# Nanobody replacements at the interface with a Cat operon transcriptional regulator

Target, the Cat operon transcriptional regulator from Eubacteriales: MELKQLEYFRAIVDAGTISGAARDLHMTQPPLSYQIKMLEEELQVPLFLRGKKRITLTEAGKTLYEQAGNLLMLSDLAKREVIKSSQSAFVNISLKKICF

Starting nanobody binder, numbered sequentially along the chain: QVQLVESGGGLVQAGGSLRLSCAASGSTFSIYTMGWYRQAPGKQREVVATSVNDGLTIYADSVKGRFTISRDNDKNTVDLQMNNLKPEDTADYYCRAQAKRYSSGGYDYWGQGTQVTVSS

The two are predicted to dock like this:
């Protein structure tokens, strides 16, 4: 299960249609639909209800929507913490160069 | 940056109703998925209701049919109408704003919470 697949899944739900998500992501629909199919195959559950005009979630889909949001935010926070560590070290190095 | 302020908590008898409100400042609501969460003493924080877009809401099974989430993007508010309250609904209730993924680089914001106590 890849973070990119979770990003695509949430974009589809947020847009309410696959076509809307494809536009928002600057993609075409086939690669987007393919990634969702792969995700459903890996999880062995459907994420969307069939026969609906707008995106409608299964119970598994509702769970994944919440969990995907948490995972994507945690990934972003981890990236920010890594960047902060480098910035603190950079500032300290600069001060040492100034102080003889 | 978004600041979230909850209000409307209090003490209510079982079977009663409360309406919680969450007001946002600093940004428009339209770029966020808004949700209500709760945390009872000694328990993990859990999702109660999520407003994904105008046509999609998600509810925890324990509150379906009793609670209703509604959002007003013009007023930057998200409300939780809680009906037929039970002692098990006693918790701190939190508002959450989560940036939509196609906005990229979004932040996850939490309010400070409002206490709901349901007496038997």
């Amino acid at each position: 299960m890849e973070l990119k697949q979770l990003e695509y899944f949430r974009a589809i739900v947020d847009a309410g249609t696959i076509s809307g998500a494809a536009r928002d992501l600057h993609m075409t629909q086939p690669p987007l639909s393919y990634q969702i199919k792969m995700l459903e195959e890996e999880l062995q559950v459907p994420l969307f209800l069939r026969g609906k005009k707008r995106i409608t979630l299964t119970e598994a889909g509702k769970t994944l929507y919440e969990q995907a949001g948490n995972l994507l935010m945690l990934s972003d926070l981890a990236k920010r913490e890594v960047i902060k560590s480098s910035q603190s070290a950079f500032v300290n190095i600069s001060l040492k160069k100034i102080c003889f | 940056q978004v600041q979230l302020v909850e209000s409307g908590g209090g003490l209510v008898q079982a079977g009663g109703s409360l309406r919680l409100s969450c007001a946002a400042s600093g940004s428009t609501f339209s770029i966020y998925t808004m949700g209500w969460y709760r945390q009872a003493p000694g328990k993990q924080r859990e999702v109660v209701a999520t407003s994904v877009n105008d046509g999609l809401t998600i509810y925890a099974d324990s509150v379906k049919g009793r609670f209703t989430i509604s959002r007003d993007n013009d007023k930057n508010t998200v409300d939780l109408q809680m009906n037929n309250l039970k002692p098990e609904d006693t918790a701190d209730y939190y508002c959450r704003a989560q940036a939509k993924r196609y906005s990229s680089g979004g932040y996850d914001y939490w309010g400070q919470g409002t206490q709901v106590t349901v007496s038997s």

All structures and effects on binding were judged from computed models, and none was measured.

## CDR3 and the adjoining loops

In the p.Lys100Arg candidate, the predicted interaction with the target was preserved. Like lysine, this CDR3 arginine packed against target Asp14 without forming a salt bridge. Binder Tyr102 left Asp14 for target Leu72, Met73 and Asp76. The starting design remained the parent sequence, the best so far and the basis for the next candidate.

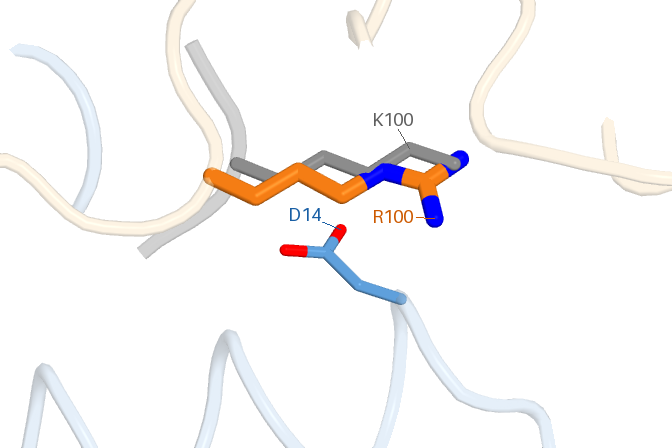
The p.Lys100Arg site with target Asp14, showing the old side chain in gray, the new one in orange and the target in blue. These views use one predicted model apiece and draw its polar contacts as dashes; some don't hold up in repeat predictions, and the text doesn't count them.

The p.Thr33His + p.Asn53His pair worsened predicted binding. In the parent, Thr33 of CDR1 had packed on and hydrogen-bonded to target Tyr65, while Asn53 of CDR2 bonded to the target Asp14 backbone. Histidine rings may have been too bulky, but no reliable pose emerged, and neither replacement could be blamed alone.

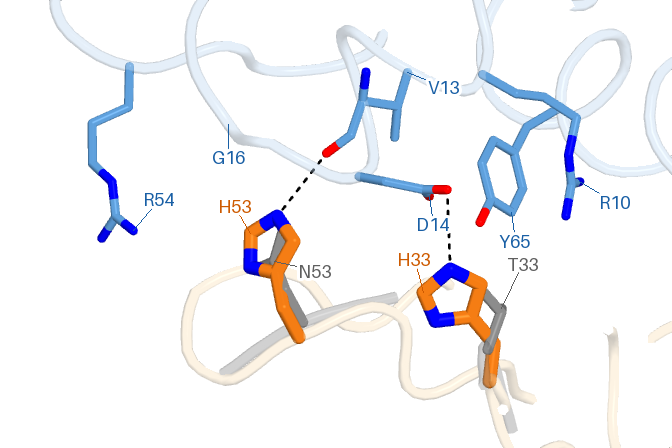
The p.Thr33His + p.Asn53His sites with target Val13, Asp14 and Tyr65.

Carrying p.Gln98Trp + p.Lys100Arg, the binder greatly underperformed the parent sequence in prediction and could not be placed with confidence. Because Arg100 alone had been neutral, suspicion fell on the large indole replacing Gln98, whose amide had hydrogen-bonded to target Arg10.

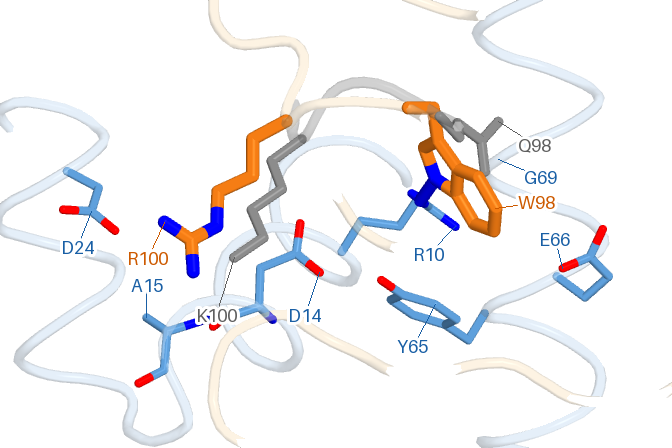
The p.Gln98Trp + p.Lys100Arg sites with target Arg10, Asp14 and Tyr65.

With p.Arg101Ala, the binder was predicted to hold the target about as firmly. Arg101 had only grazed target Glu7, Leu72 and Met73, so shortening it probably sacrificed little. Neighboring Tyr102 traded packing on target Asp14 for a hydrogen bond to target Asp24. The parent was retained.

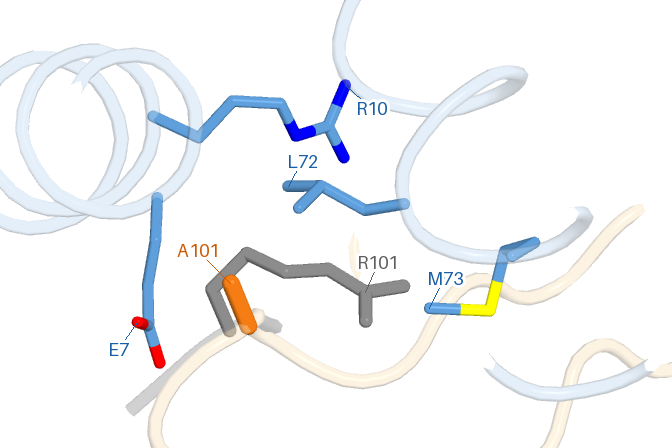
The p.Arg101Ala site with target Glu7, Arg10, Leu72 and Met73.

The modelled grip of the p.Gln98Tyr candidate loosened sharply, leaving its pose uncertain. This replacement isolated position 98, and suggested that a rigid aromatic ring could not stand in for the flexible amide that reached target Arg10.

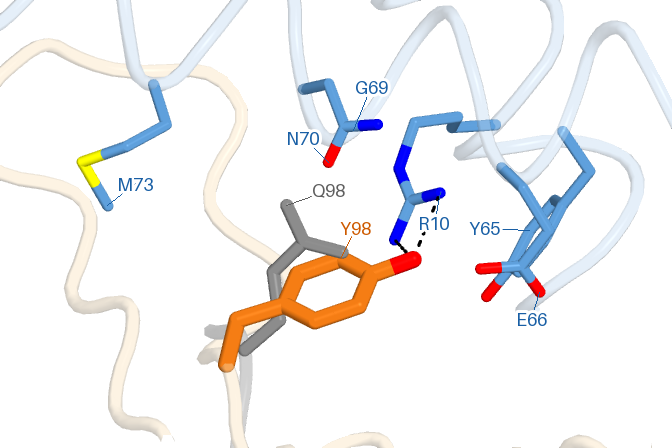
The p.Gln98Tyr site with target Arg10, Tyr65 and Glu66.

In the p.Arg96Tyr candidate, the computed interaction was greatly weakened, and no dependable pose was found. Arg96 of CDR3 had formed a salt bridge with target Glu66 and a hydrogen bond to target Asn70. Losing the positive charge opposite that glutamate was a plausible cause.

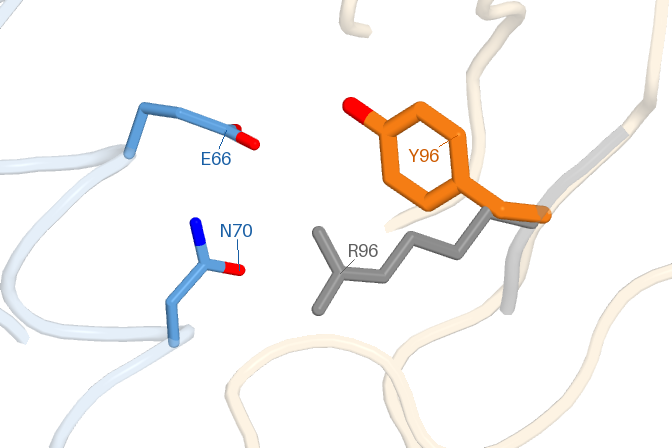
The p.Arg96Tyr variant laid onto the parent's pose, with target Glu66 and Asn70.

Together, p.Asn53Met + p.Arg96Ser made predicted binding far worse, again without a trustworthy pose. Methionine lacked the amide that bonded to the target Asp14 backbone, and serine was short and uncharged where arginine had met target Glu66. Either loss could have been responsible.

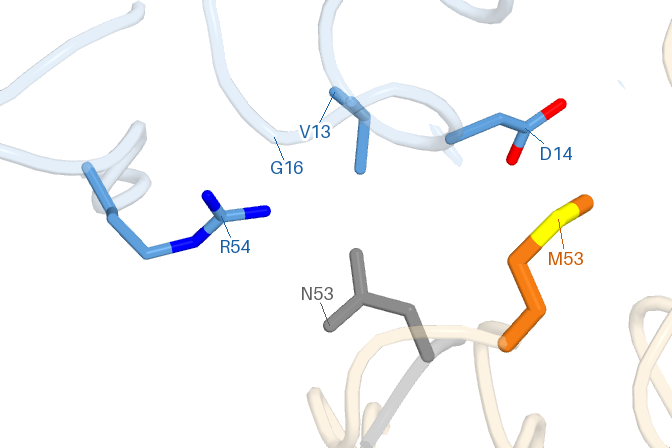
The p.Asn53Met site with target Val13, Asp14 and Arg54.

With p.Ile58Leu + p.Gln98Val, the binder fell far below the parent sequence in prediction, and its placement was unresolved. Ile58 of CDR2 had rested on target Lys62 and Tyr65, and leucine branches differently. Valine, like the aromatic replacements at 98, removed the amide facing target Arg10, although the two effects were not separated.

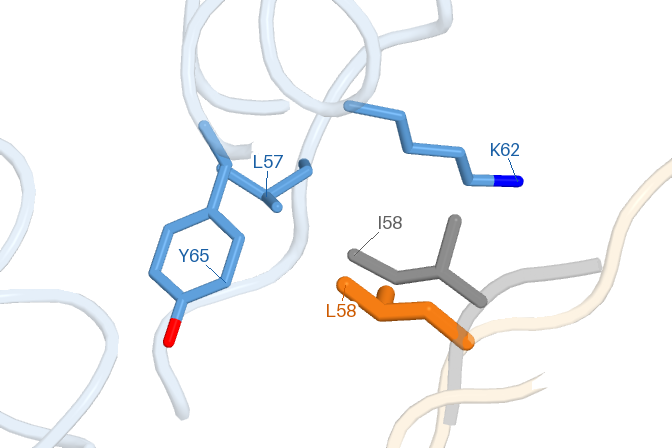
The p.Ile58Leu site with target Leu57, Lys62 and Tyr65.

## CDR1, CDR2 and the CDR3 tip

With p.Thr33Val + p.Gly55Glu, the binder was predicted to hold the target more firmly. Valine, similar in shape to threonine, kept the packing on target Tyr65 without the hydrogen bond. In CDR2, where Gly55 had made no lasting contact, glutamate formed a salt bridge with target Arg54. Binder Tyr102 lost its packing on target Asp14. The new charge pair was an attractive explanation, but neither replacement was tested alone. This candidate became the parent sequence.

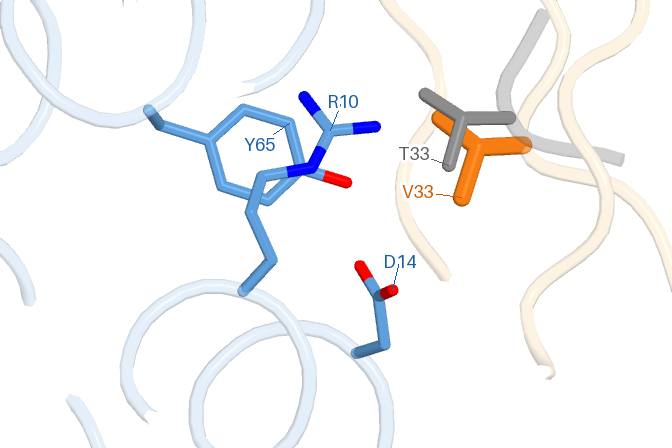
The p.Thr33Val site with target Arg10, Asp14 and Tyr65.

The computed grip of the p.Asn53Gly + p.Tyr102Ser candidate loosened greatly, and no pose was reliable. In the new parent, Asn53 bonded to the target Val13 backbone and Tyr102 lay against target Glu7. Trimming both side chains presumably removed support from CDR2 and CDR3 at once.

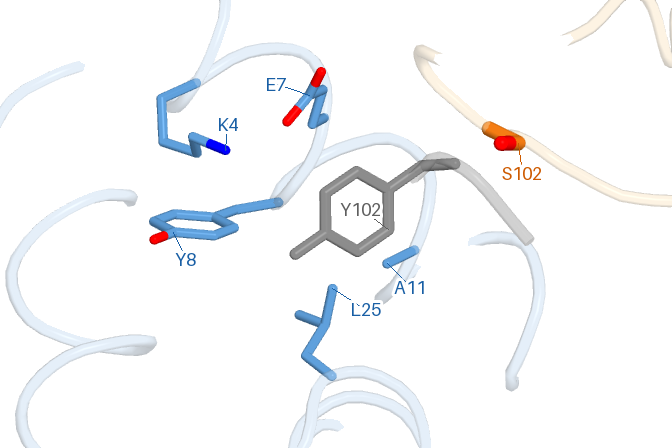
The p.Tyr102Ser site laid onto the parent's pose, with target Glu7, Tyr8 and Leu25.

In the p.Asn53Phe + p.Ile58Leu candidate, the modelled interaction was much weaker and the binding position unclear. A phenyl ring could not reproduce the hydrogen bond to the target Val13 backbone. Leucine may also have fitted less well against target Lys62 and Tyr65, but its share remained unknown.

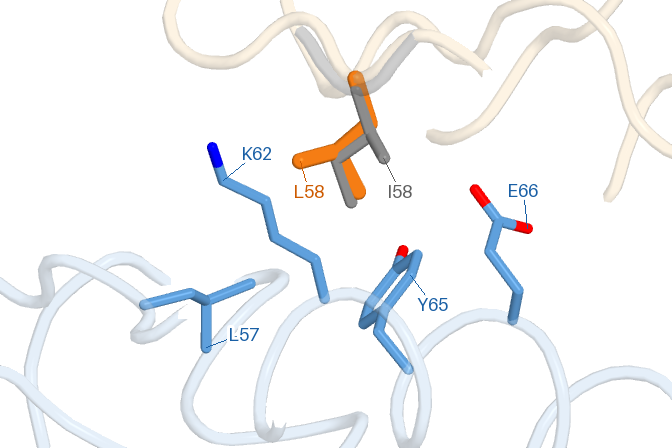
The p.Ile58Leu site laid onto the parent's pose, with target Lys62, Tyr65 and Glu66.

Combining p.Ile58Thr + p.Tyr102Trp severely worsened predicted binding and gave no convincing pose. Threonine offered less nonpolar surface to target Lys62 and Tyr65, while tryptophan enlarged the ring beside target Glu7 and lacked its hydroxyl. Either change might have disturbed the fit.

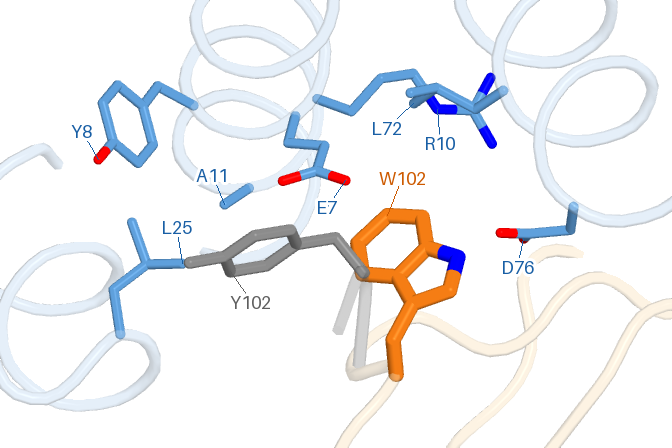
The p.Tyr102Trp site laid onto the parent's pose, with target Glu7, Leu25 and Leu72.

Bearing p.Tyr102Phe, the binder underperformed the parent sequence in prediction. The ring moved from target Glu7 to target Leu72 and Met73. Meanwhile, binder Thr50 lost its hydrogen bond to target Glu66, and binder Tyr37 packed there. The hydroxyl therefore seemed useful, although the contacts did not show why.

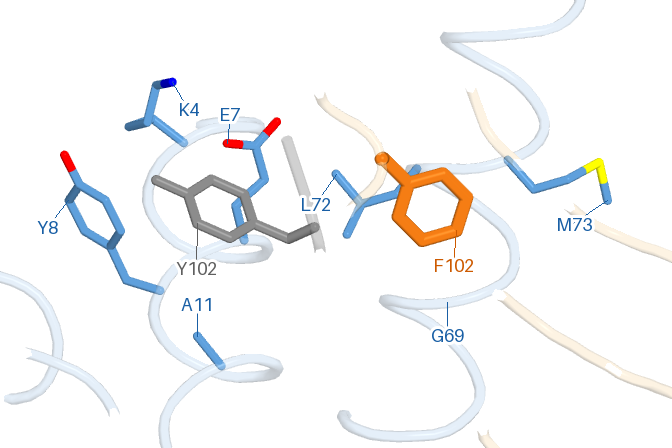
The p.Tyr102Phe site with target Glu7, Leu72 and Met73.

## The CDR2 edge and the Asp14 region

With p.Leu56Lys, the binder was predicted to hold the target less firmly. Leu56 had only brushed target Val13 and Leu57, whereas lysine packed on Val13 and bonded to the target Ile55 backbone. The pose shifted, and binder Arg96 gained a salt bridge to target Glu66, but the Thr50 hydrogen bond and the packing of Tyr102 on target Glu7 were lost. A long cationic chain may have suited this loop poorly, so near target Arg54.

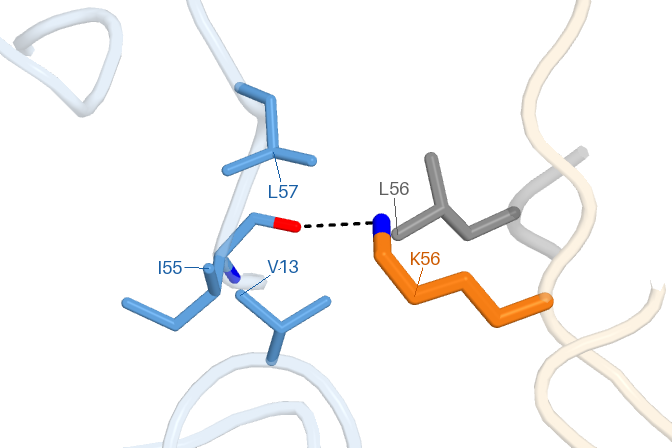
The p.Leu56Lys site with target Val13, Ile55 and Leu57.

The modelled grip of the p.Leu56Asn candidate tightened. Asparagine hydrogen-bonded to the backbone of target Ile55 and Leu57 and packed on Leu57. A short, neutral amide can both donate and accept hydrogen bonds, which probably suited this loop. As the pose shifted, binder Ile58 reached target Glu66, and Tyr102 settled on target Met73 and Asp76. Like-charge approaches of framework Asp61 to target Glu59 and framework Lys64 to target Lys62 disappeared, as did the bond from Arg96 to target Asn70. This became the parent sequence.

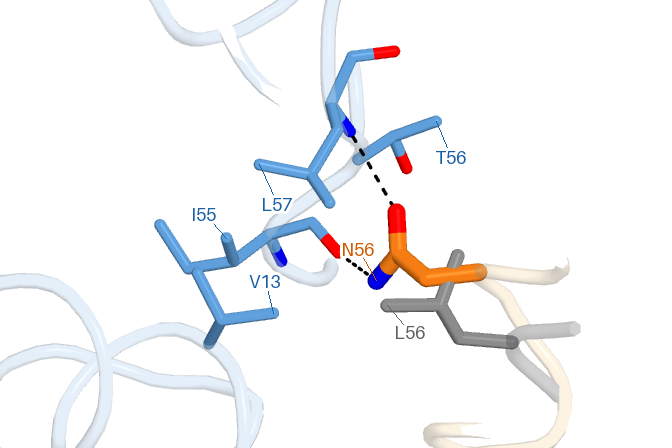
The p.Leu56Asn site with target Ile55, Thr56 and Leu57.

When p.Lys100Arg was made in this parent, the predicted interaction was strengthened. Arginine now added a salt bridge to its packing on target Asp14, and the backbone of binder Ala99 bonded to target Arg10. The same replacement had been neutral in the starting design, so the altered pose may have brought its guanidinium into better register. It was carried forward.

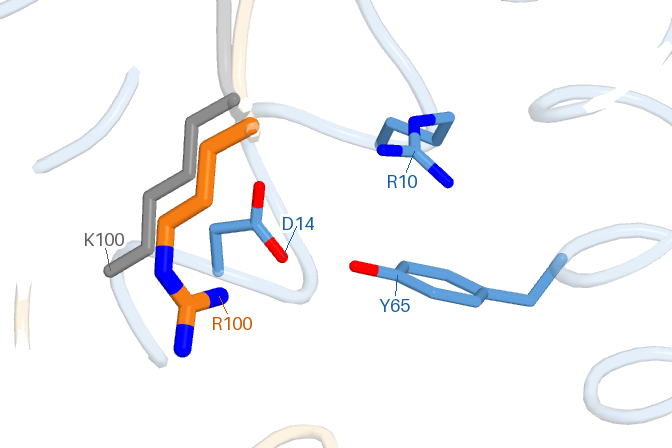
The p.Lys100Arg site with target Arg10, Asp14 and Tyr65.

The reversion p.Asn56Leu worsened predicted binding. Leucine made only glancing contact and could not bond to the backbone of target Ile55 and Leu57. Despite small gains elsewhere, binder Ile58, Ala99 and Ser103 lost contacts with target Glu66, Arg10 and Glu7, respectively. This suggested that Asn56, which was kept, helped position the whole binder.

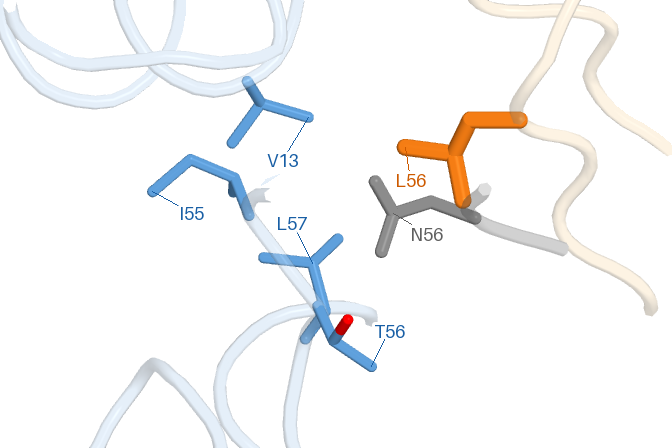
The p.Asn56Leu site with target Val13, Ile55 and Leu57.

## The CDR3 and CDR1 periphery

With p.Arg101Pro, the binder greatly underperformed the parent sequence in prediction. Arg101 by now hydrogen-bonded to the target Asp24 backbone, whereas proline made no persistent contact. The pose moved, separating binder Val33 from target Tyr65, Glu55 from target Arg54, and Ala99 from target Arg10. Since alanine had been tolerated earlier, proline's constrained backbone may have distorted CDR3, or the arginine may have mattered more in this pose.

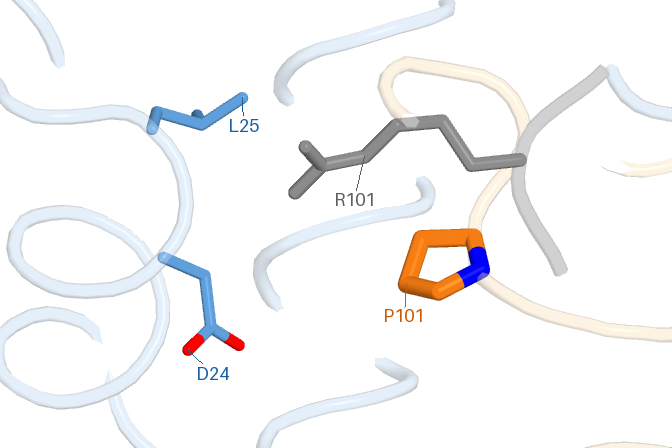
The p.Arg101Pro site with target Asp24 and Leu25.

With p.Ile31Asp + p.Tyr107Ser, the binder was predicted to hold the target more firmly. Position 31 in CDR1 made no stable contact before or after, and both residues at 107 in CDR3 merely skimmed target Arg80. Framework Val47 gained packing on target Glu66, while the backbone of binder Gly106 lost its bond to Arg80. These contacts did not explain the gain. Both replacements were kept.

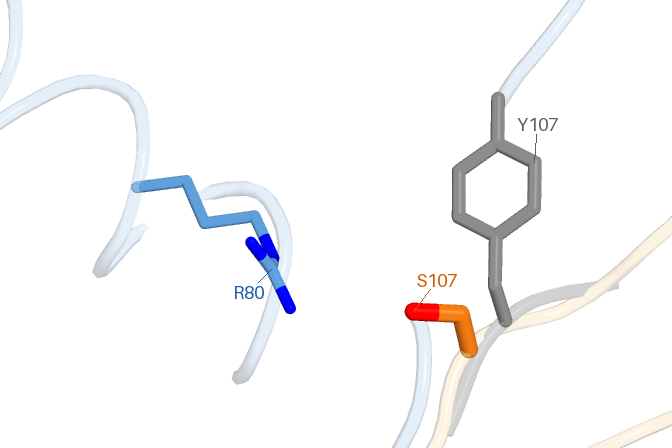
The p.Tyr107Ser site with target Arg80.

## The complete interface

The best design carried p.Ile31Asp + p.Thr33Val + p.Gly55Glu + p.Leu56Asn + p.Lys100Arg + p.Tyr107Ser. Its interface was modelled with confidence, and its predicted binding far exceeded that of the starting design.

Final sequence: QVQLVESGGGLVQAGGSLRLSCAASGSTFSDYVMGWYRQAPGKQREVVATSVNDENTIYADSVKGRFTISRDNDKNTVDLQMNNLKPEDTADYYCRAQARRYSSGGSDYWGQGTQVTVSS

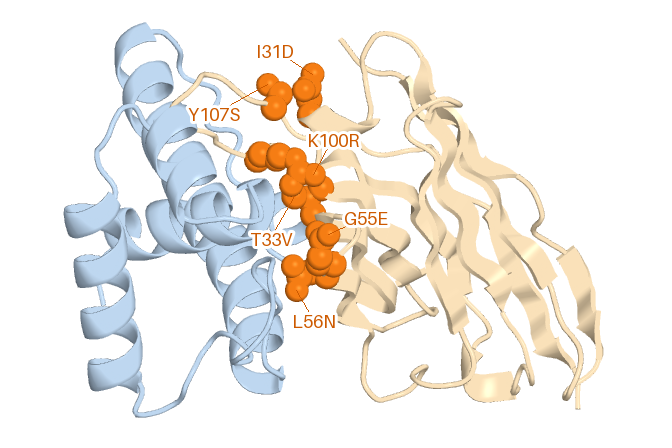
The final complex, with the target in pale blue, the binder in pale orange and side chains that differ from the start as orange spheres.

The predictions favored a nonpolar center, with binder Val33, Val52 and Ile58 against target Tyr65, surrounded by matched polar groups. At the target loop from Arg54 to Leu57, they favored an acid at binder position 55 and a short amide at 56. Beside target Val13 and Asp14, the favored arrangement was Asn53 bonding to the backbone and Arg100 pairing with the carboxylate. Further along CDR3, Arg101 met the target Asp24 backbone, Tyr102 covered target Leu72, Met73 and Asp76, and Ser103 bonded to target Glu7. Binder Thr50 and Lys64 supplied polar partners for target Glu66 and Glu59, respectively.

The predictions disfavored lysine or leucine at 56, proline at 101 and phenylalanine at 102. They also favored keeping Arg96 and Gln98, whose replacement was costly in the starting design, although neither was among the main final contacts. Every candidate altering Asn53 or Ile58 fared worse in prediction, but always with a second replacement, so the case for preserving those two was less direct.